The starting design was a nanobody set against strands and neighbouring loops of a cupin domain-containing protein from Salinicoccus, of which the sequence here may be a single domain. All structures and binding changes came from computational prediction, not laboratory measurement.

Target: MKIYSFKKSEGEKISDFNSNFSLSKILRTKEMAQIGCFYLEENGVIGSHEASVPQILLVVSGEGSVQSSTTERVPIETGDAVFWEKGEEYETFSATGMTAIVIESPEIEPDEYMSLKRNI

Starting nanobody: QVQLVESGGGLVQSGDSLRLSCTASGRTDEINLMGWYRQAPGKRRELVADIDVGGRTTYADSVKGRFTISRDNTKDTVYLQMNSLKPEDTAVYYCNAKVWFGLGEYWGKGTQVTVSS

Residues are numbered sequentially along each chain, without an antibody numbering scheme. In CDR1, Asn32 hydrogen-bonded to target Ser52 and Glu104, while Leu33 rested against Ser52 and Lys86. CDR2 covered target Pro106, formed salt bridges from Asp50 to Lys86 and from Arg56 to Glu107, and hydrogen-bonded through Thr58 to Lys86. CDR3 laid Trp100 and Phe101 across the target's strands.

Each variant was built from and compared with the incumbent, the best design so far. Mutations always refer to the nanobody.

## Variant 1: position 32

Mutating Asn32 to Gly gave a poorer predicted binder. The asparagine had hydrogen-bonded to target Ser52 and Glu104 and leaned on Val53. Glycine has no side chain to fill that space, which probably mattered, and the model could not place the variant confidently.

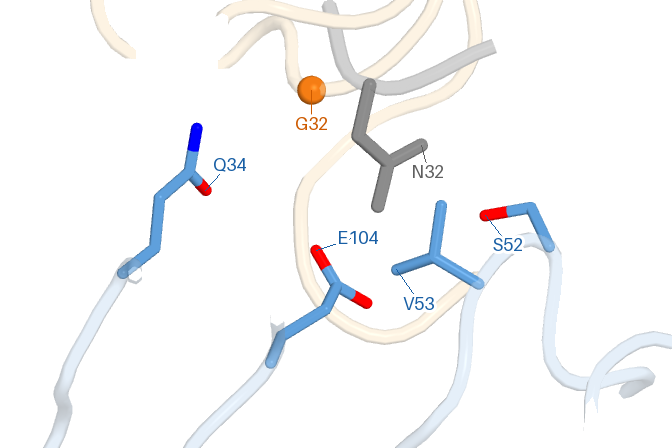
Asn32 to Gly near target Gln34, Ser52, Val53 and Glu104, with the old side chain gray, the new one orange and target residues blue. The close-ups each come from a single predicted structure, whose polar contacts are dashed; the description keeps to bonds found in a majority of the models.

## Variant 2: position 99

Val99 to Leu left predicted binding about the same. Both side chains only grazed target Ser52, so the extra carbon in CDR3 apparently found little to do. The starting design remained the incumbent.

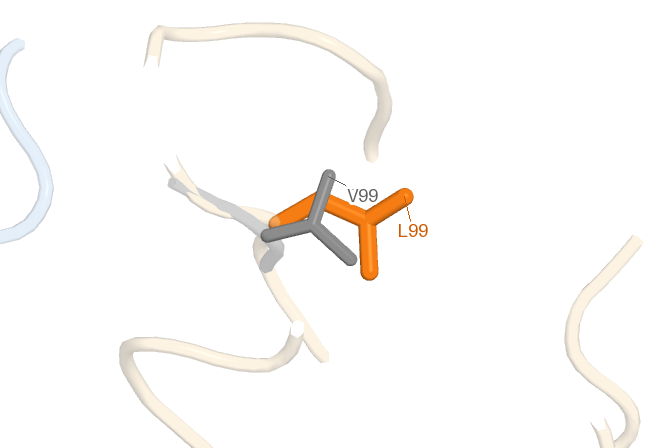
Val99 to Leu, with no target residue close enough to draw.

## Variant 3: positions 33, 54, 56 and 100

With Leu33 to Tyr, Gly54 to Ile, Arg56 to Leu and Trp100 to Gly, the modelled interaction got weaker. These mutations removed the salt bridge to target Glu107 and the ring lying on Gln34 and Glu104, while adding bulk near Lys86 and Pro106. No reliable pose emerged, and no single mutation could be blamed.

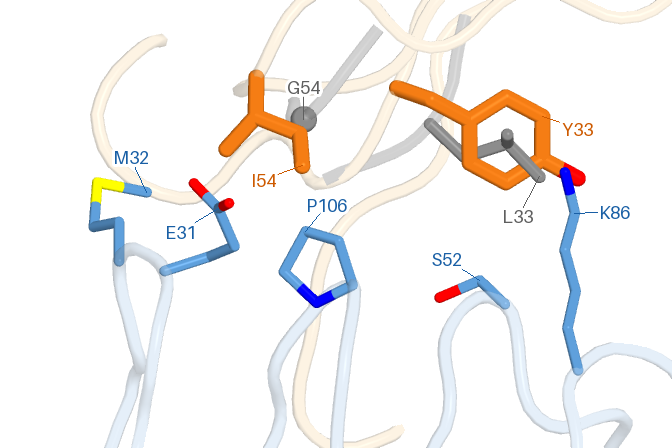
Leu33 to Tyr and Gly54 to Ile, with target Glu31, Met32, Ser52, Lys86 and Pro106.

## Variant 4: position 101

Phe101 to Arg made the nanobody less likely to bind, by the model. The phenylalanine had nestled among target Gln34, Ile35, Gly36, Phe38, Val102 and Glu104, with a backbone hydrogen bond to Glu104. The variant's placement was uncertain, but a flexible, charged side chain plausibly suited this largely nonpolar patch less than a flat ring.

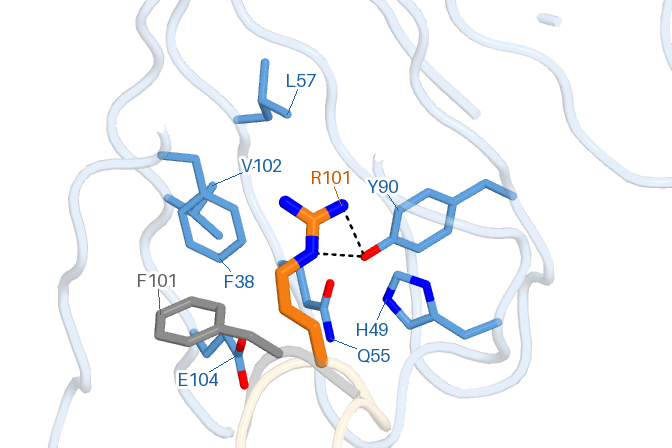
Phe101 to Arg, with target residues including Phe38, His49, Gln55, Val102 and Glu104.

## Variant 5: position 100

The Trp100 to Asp variant ranked worse. Tryptophan had spread its broad ring over target Gln34 and Glu104. Aspartate would cover less surface and bring a negative charge near the glutamate, either of which might explain why the model found no convincing arrangement.

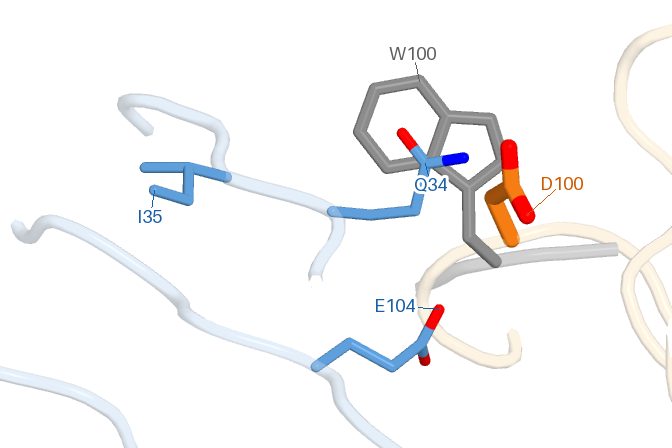
Trp100 to Asp beside target Gln34, Ile35 and Glu104.

## Variant 6: position 101

Changing Phe101 to Val also gave a poorer predicted binder, with no dependable pose. Valine is hydrophobic but probably too short to span the patch from target Gly36 and Phe38 to Val102. Together with the arginine result, this suggested that the site needed size and shape as well as nonpolar character.

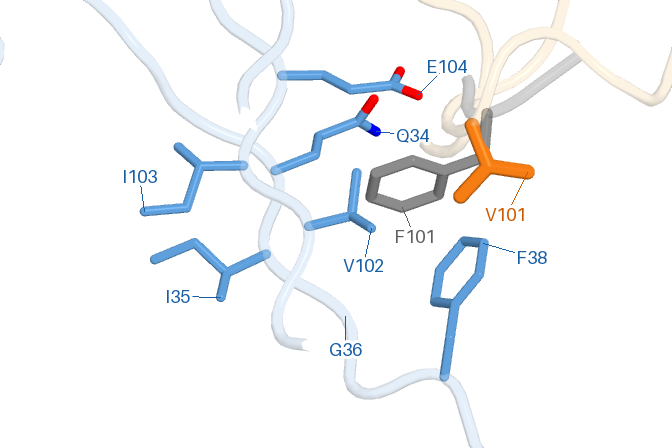
Phe101 to Val among target Gln34 to Gly36, Phe38 and Val102 to Glu104.

## Variant 7: positions 52, 53, 54 and 100

Asp52 to Gly, Val53 to Met, Gly54 to Ile and Trp100 to Asp together were predicted to bind worse. The altered CDR2 stretch had lain against target Met32 and Pro106, and its new position could not be resolved. Since Asp100 had been unfavorable alone, the result said little about the other mutations.

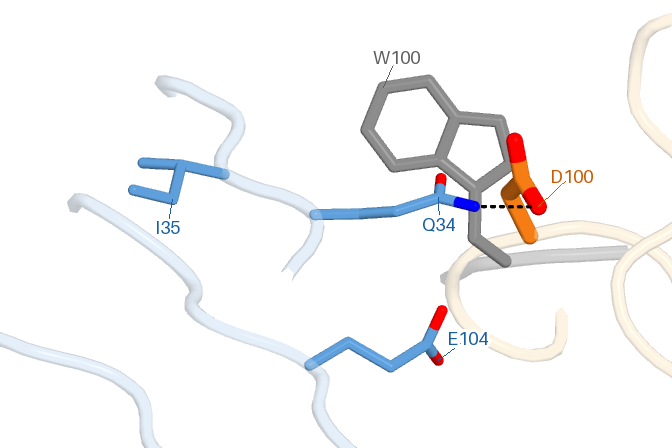
Trp100 to Asp, one of this variant's mutations, near target Gln34, Ile35 and Glu104.

## Variant 8: position 102

Gly102 to Asp ranked about level with the incumbent and was not kept. The glycine had only brushed target His49 and Glu104. The model was unsure where the variant sat, so this was weak evidence that the position tolerated a charge.

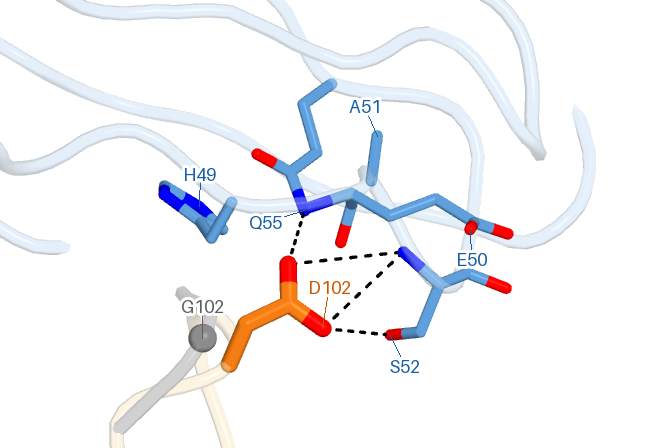
Gly102 to Asp near target His49, Glu50, Ala51, Ser52 and Gln55.

## Variant 9: positions 32, 33, 56 and 58

Combining Asn32 to Arg, Leu33 to Asn, Arg56 to Met and Thr58 to Ala weakened the modelled interaction. The original residues had supplied hydrogen bonds to target Ser52, Glu104 and Lys86, plus the Glu107 salt bridge. With so much changed and no trustworthy pose, the cause remained open.

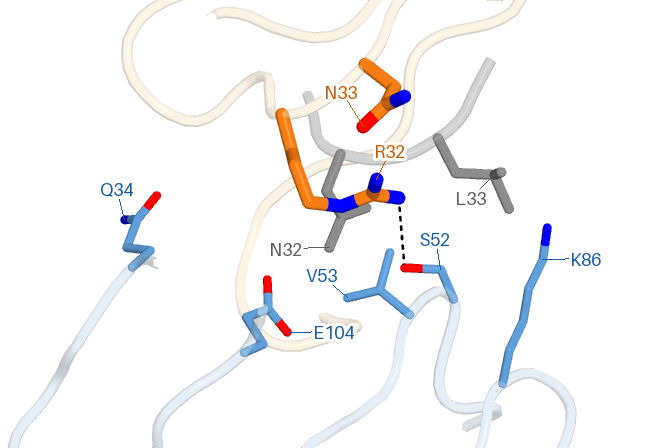
Asn32 to Arg and Leu33 to Asn, with target Gln34, Ser52, Val53, Lys86 and Glu104.

## Variant 10: position 54

Gly54 to Met ranked worse. The glycine had sat at the fringe of target Glu31 and Pro106. A long side chain may have crowded this CDR2 turn, though the complex was too uncertain to show it.

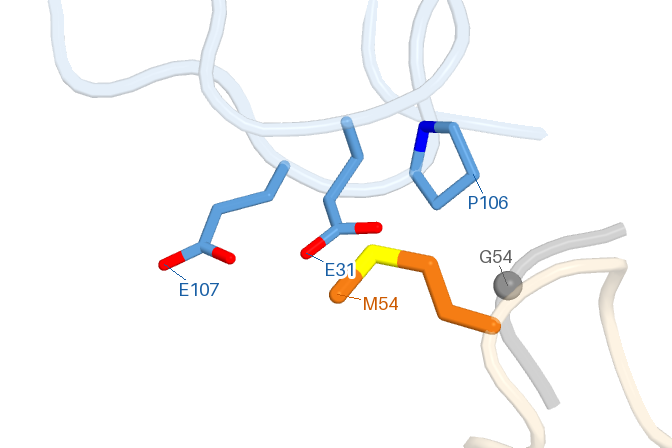
Gly54 to Met near target Glu31, Pro106 and Glu107.

## Variant 11: position 32

Asn32 to Met produced a far better predicted binder, which became the incumbent. Methionine gave up the hydrogen bonds to target Ser52 and Glu104 and instead fitted against Gln34, Val53 and Glu104. In CDR3, Phe101 gained contact with target Ile103 and a backbone hydrogen bond to Gln55, and Leu103 reached target Phe38.

Even polar residues have nonpolar carbons to pack against. A flexible, hydrophobic side chain seemingly used them well, whereas asparagine's hydrogen bonds had to compete with water.

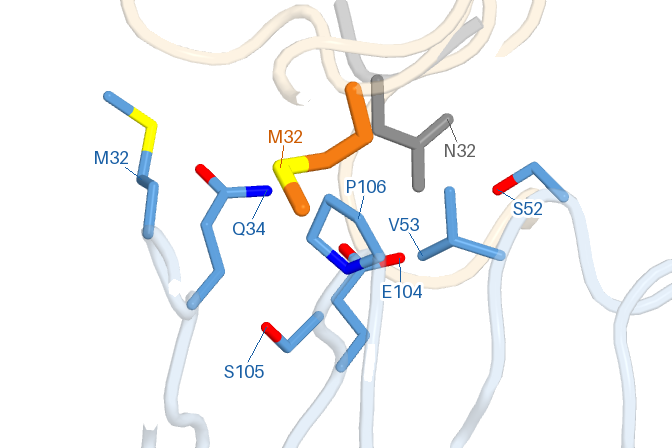
Asn32 to Met, with target residues including Gln34, Ser52, Val53 and Glu104.

## Variant 12: position 54

Gly54 to Ala made no appreciable difference to predicted binding and was not adopted. The methyl group turned a glancing approach to target Glu31 and Pro106 into real contact. There seemed to be room for a small side chain, but little reward.

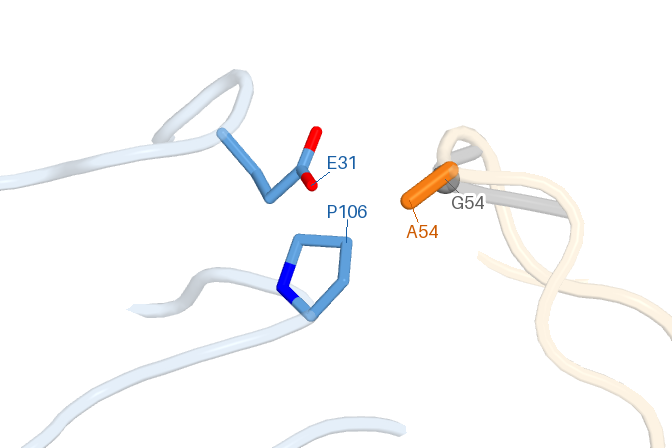
Gly54 to Ala against target Glu31 and Pro106.

## Variant 13: position 105

With Glu105 to Asp, the nanobody was more likely to bind, by the model, and this variant became the incumbent. Neither residue touched the target consistently. Meanwhile Phe101 lost backbone hydrogen bonds to target His49 and Gln55, along with its packing against Gln55. The contacts did not explain the gain.

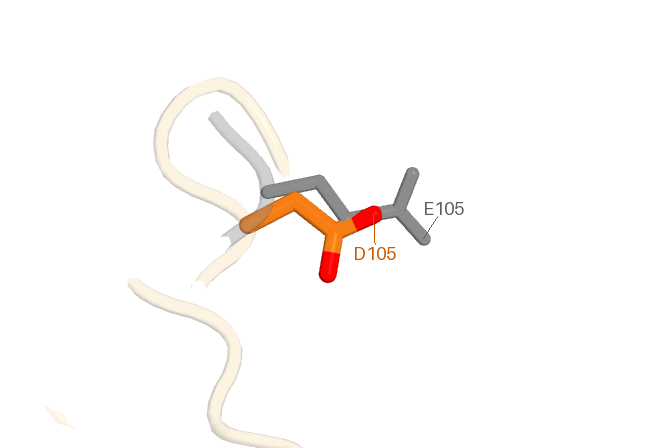
Glu105 to Asp, with no target residue near enough to show.

## Variant 14: positions 54, 56, 98 and 99

Gly54 to Ala, Arg56 to His, Lys98 to Gln and Val99 to Thr together strengthened the modelled interaction, and all were carried forward. Ala54 settled against target Glu31 and Pro106. Arg56 had formed salt bridges to Glu31 and Glu107 in the incumbent, whereas His56 hydrogen-bonded to Glu107 and lay against both it and Pro106.

Gln98 turned a simple contact with target Ser52 into a hydrogen bond, and Thr99 came lightly against Gln34 and Glu104. The nanobody's Met32 also extended its reach to target Ser105 and Pro106. Closer fit may have outweighed the lost salt bridges, but no mutation could be credited individually.

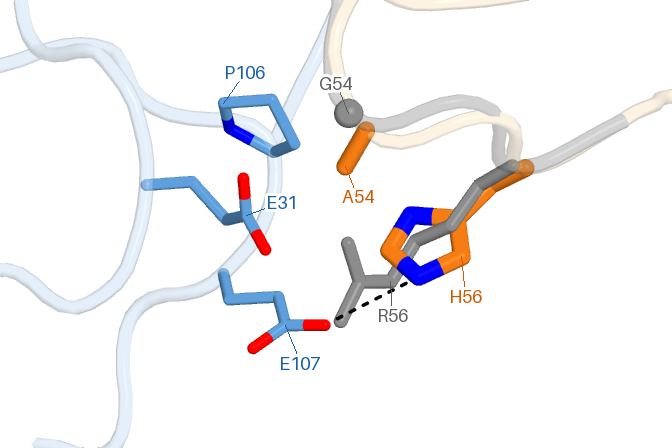
Arg56 to His and Gly54 to Ala, with target Glu31, Pro106 and Glu107.

## Variant 15: positions 32, 52, 58 and 101

The variant carrying Met32 to Tyr, Asp52 to Glu, Thr58 to Ile and Phe101 to Leu ranked far worse and could not be docked with confidence. It replaced both well-packed residues beside target Glu104, lengthened a side chain touching Pro106 and removed the hydroxyl bonded to Lys86. Any of these could have contributed.

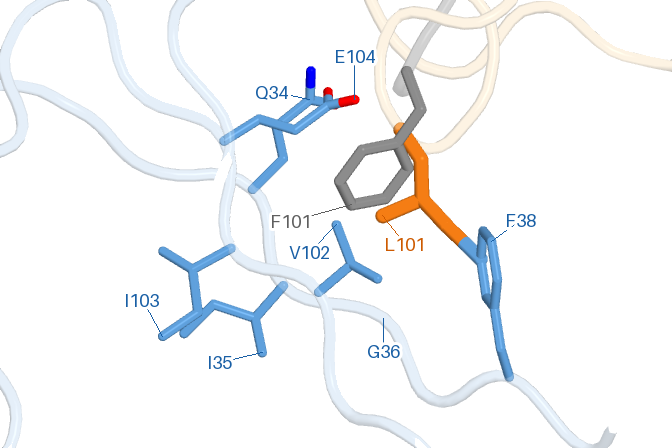
Phe101 to Leu among target Gln34 to Gly36, Phe38 and Val102 to Glu104.

## Variant 16: positions 30, 32, 33 and 105

Glu30 to Asp, Met32 to Pro, Leu33 to Ala and Asp105 to Ser gave a much poorer predicted binder. Glu30 had only skimmed the target, and Asp105 had made no lasting contact. That pointed tentatively to the lost packing of Met32 and of Leu33, which had touched target Ser52, though no clear pose was available to check.

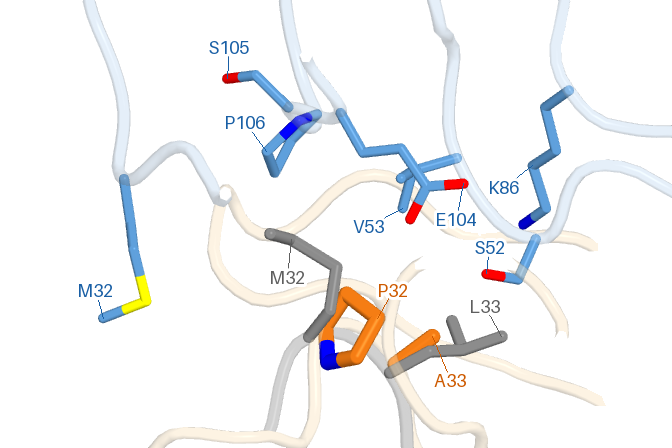
Met32 to Pro and Leu33 to Ala, with target residues including Ser52, Val53, Lys86, Glu104 and Pro106.

## Variant 17: position 54

After Ala54 to Arg, the nanobody was predicted to bind far worse, and its placement became uncertain. Alanine had fitted against target Glu31 and Pro106. Although nearby glutamates offered charge partners, arginine, like methionine, was probably too large.

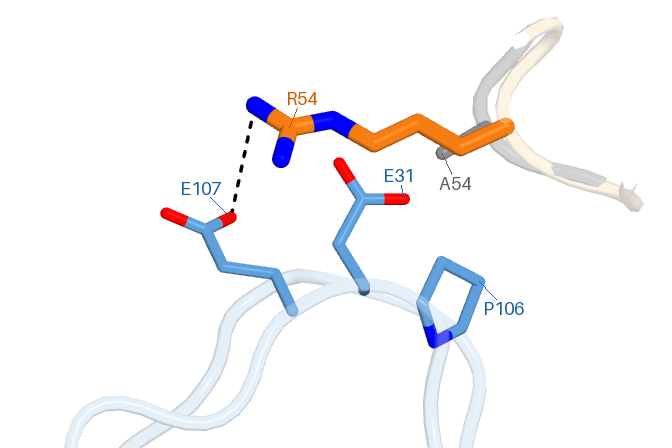
Ala54 to Arg near target Glu31, Pro106 and Glu107.

## Variant 18: position 32

Met32 to Pro alone made the modelled interaction much weaker. Proline kept contact with target Val53 but lost Gln34 and the stretch from Glu104 to Pro106. Phe101 slipped away from target Ile103, while Leu33 gained contact with Lys86 and Trp100 with target Met32 and Val53. These shifts apparently could not compensate for methionine's reach.

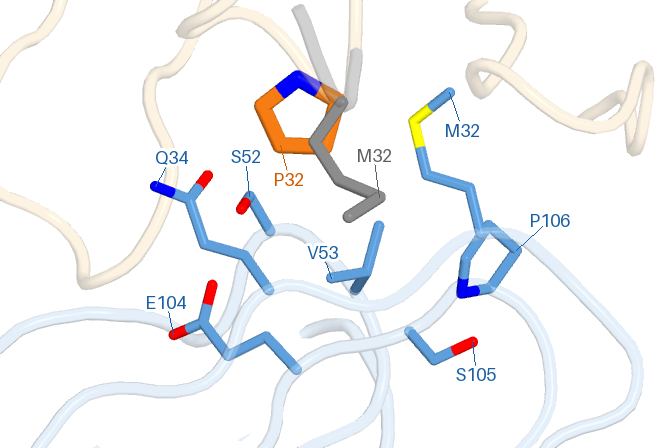
Met32 to Pro, with target residues including Gln34, Val53, Glu104, Ser105 and Pro106.

## Variant 19: position 54

Ala54 to Pro ranked far worse, leaving no credible pose. Proline is compact, but it restricts the backbone and lacks an amide hydrogen. It may have distorted the turn that had held alanine against target Glu31 and Pro106.

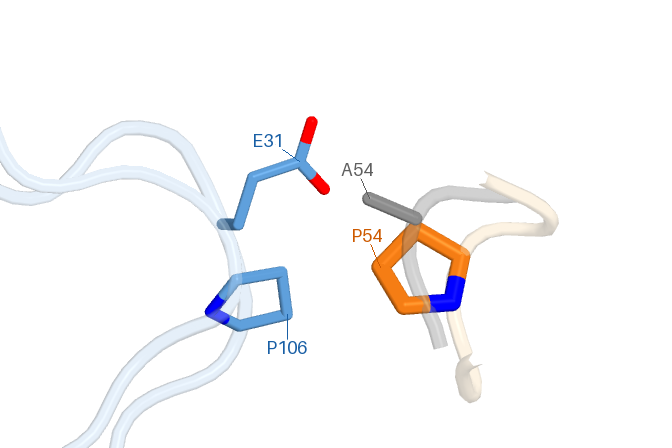
Ala54 to Pro beside target Glu31 and Pro106.

## The final design

The best design was variant 14, carrying Met32, Ala54, His56, Gln98, Thr99 and Asp105. It was a far better predicted binder than the start, with a confidently modelled interface.

Final nanobody: QVQLVESGGGLVQSGDSLRLSCTASGRTDEIMLMGWYRQAPGKRRELVADIDVAGHTTYADSVKGRFTISRDNTKDTVYLQMNSLKPEDTAVYYCNAQTWFGLGDYWGKGTQVTVSS

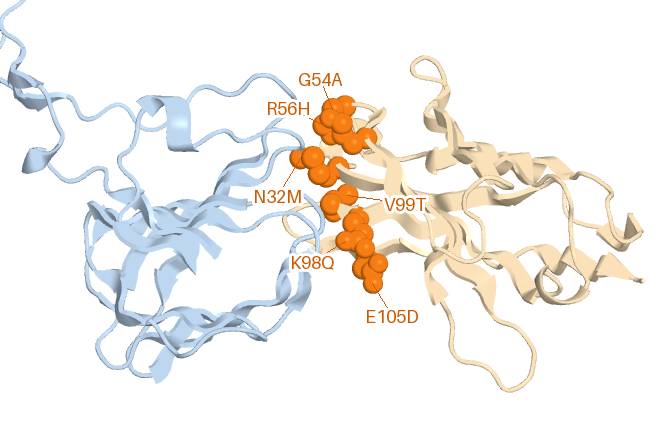
The final complex, with the target pale blue, the nanobody pale orange and side chains that differ from the start as orange spheres.

The predictions favored a long, flexible, nonpolar side chain at nanobody position 32, filling the space between target Gln34, Val53 and Glu104 to Pro106. They also favored aromatic rings in CDR3, with Trp100 over target Gln34 and Phe101 on the patch around Gly36, Phe38 and Val102. Position 54 suited glycine or alanine.

Around that core, the best model held target Lys86 with Asp50 and Thr58, Glu107 with His56, and Ser52 with Gln98, although these polar contacts were never tested singly. Asp105 was preferred to glutamate for reasons the contacts did not reveal. The predictions argued against glycine or proline at 32, long side chains or proline at 54, and small or charged replacements for the rings at 100 and 101.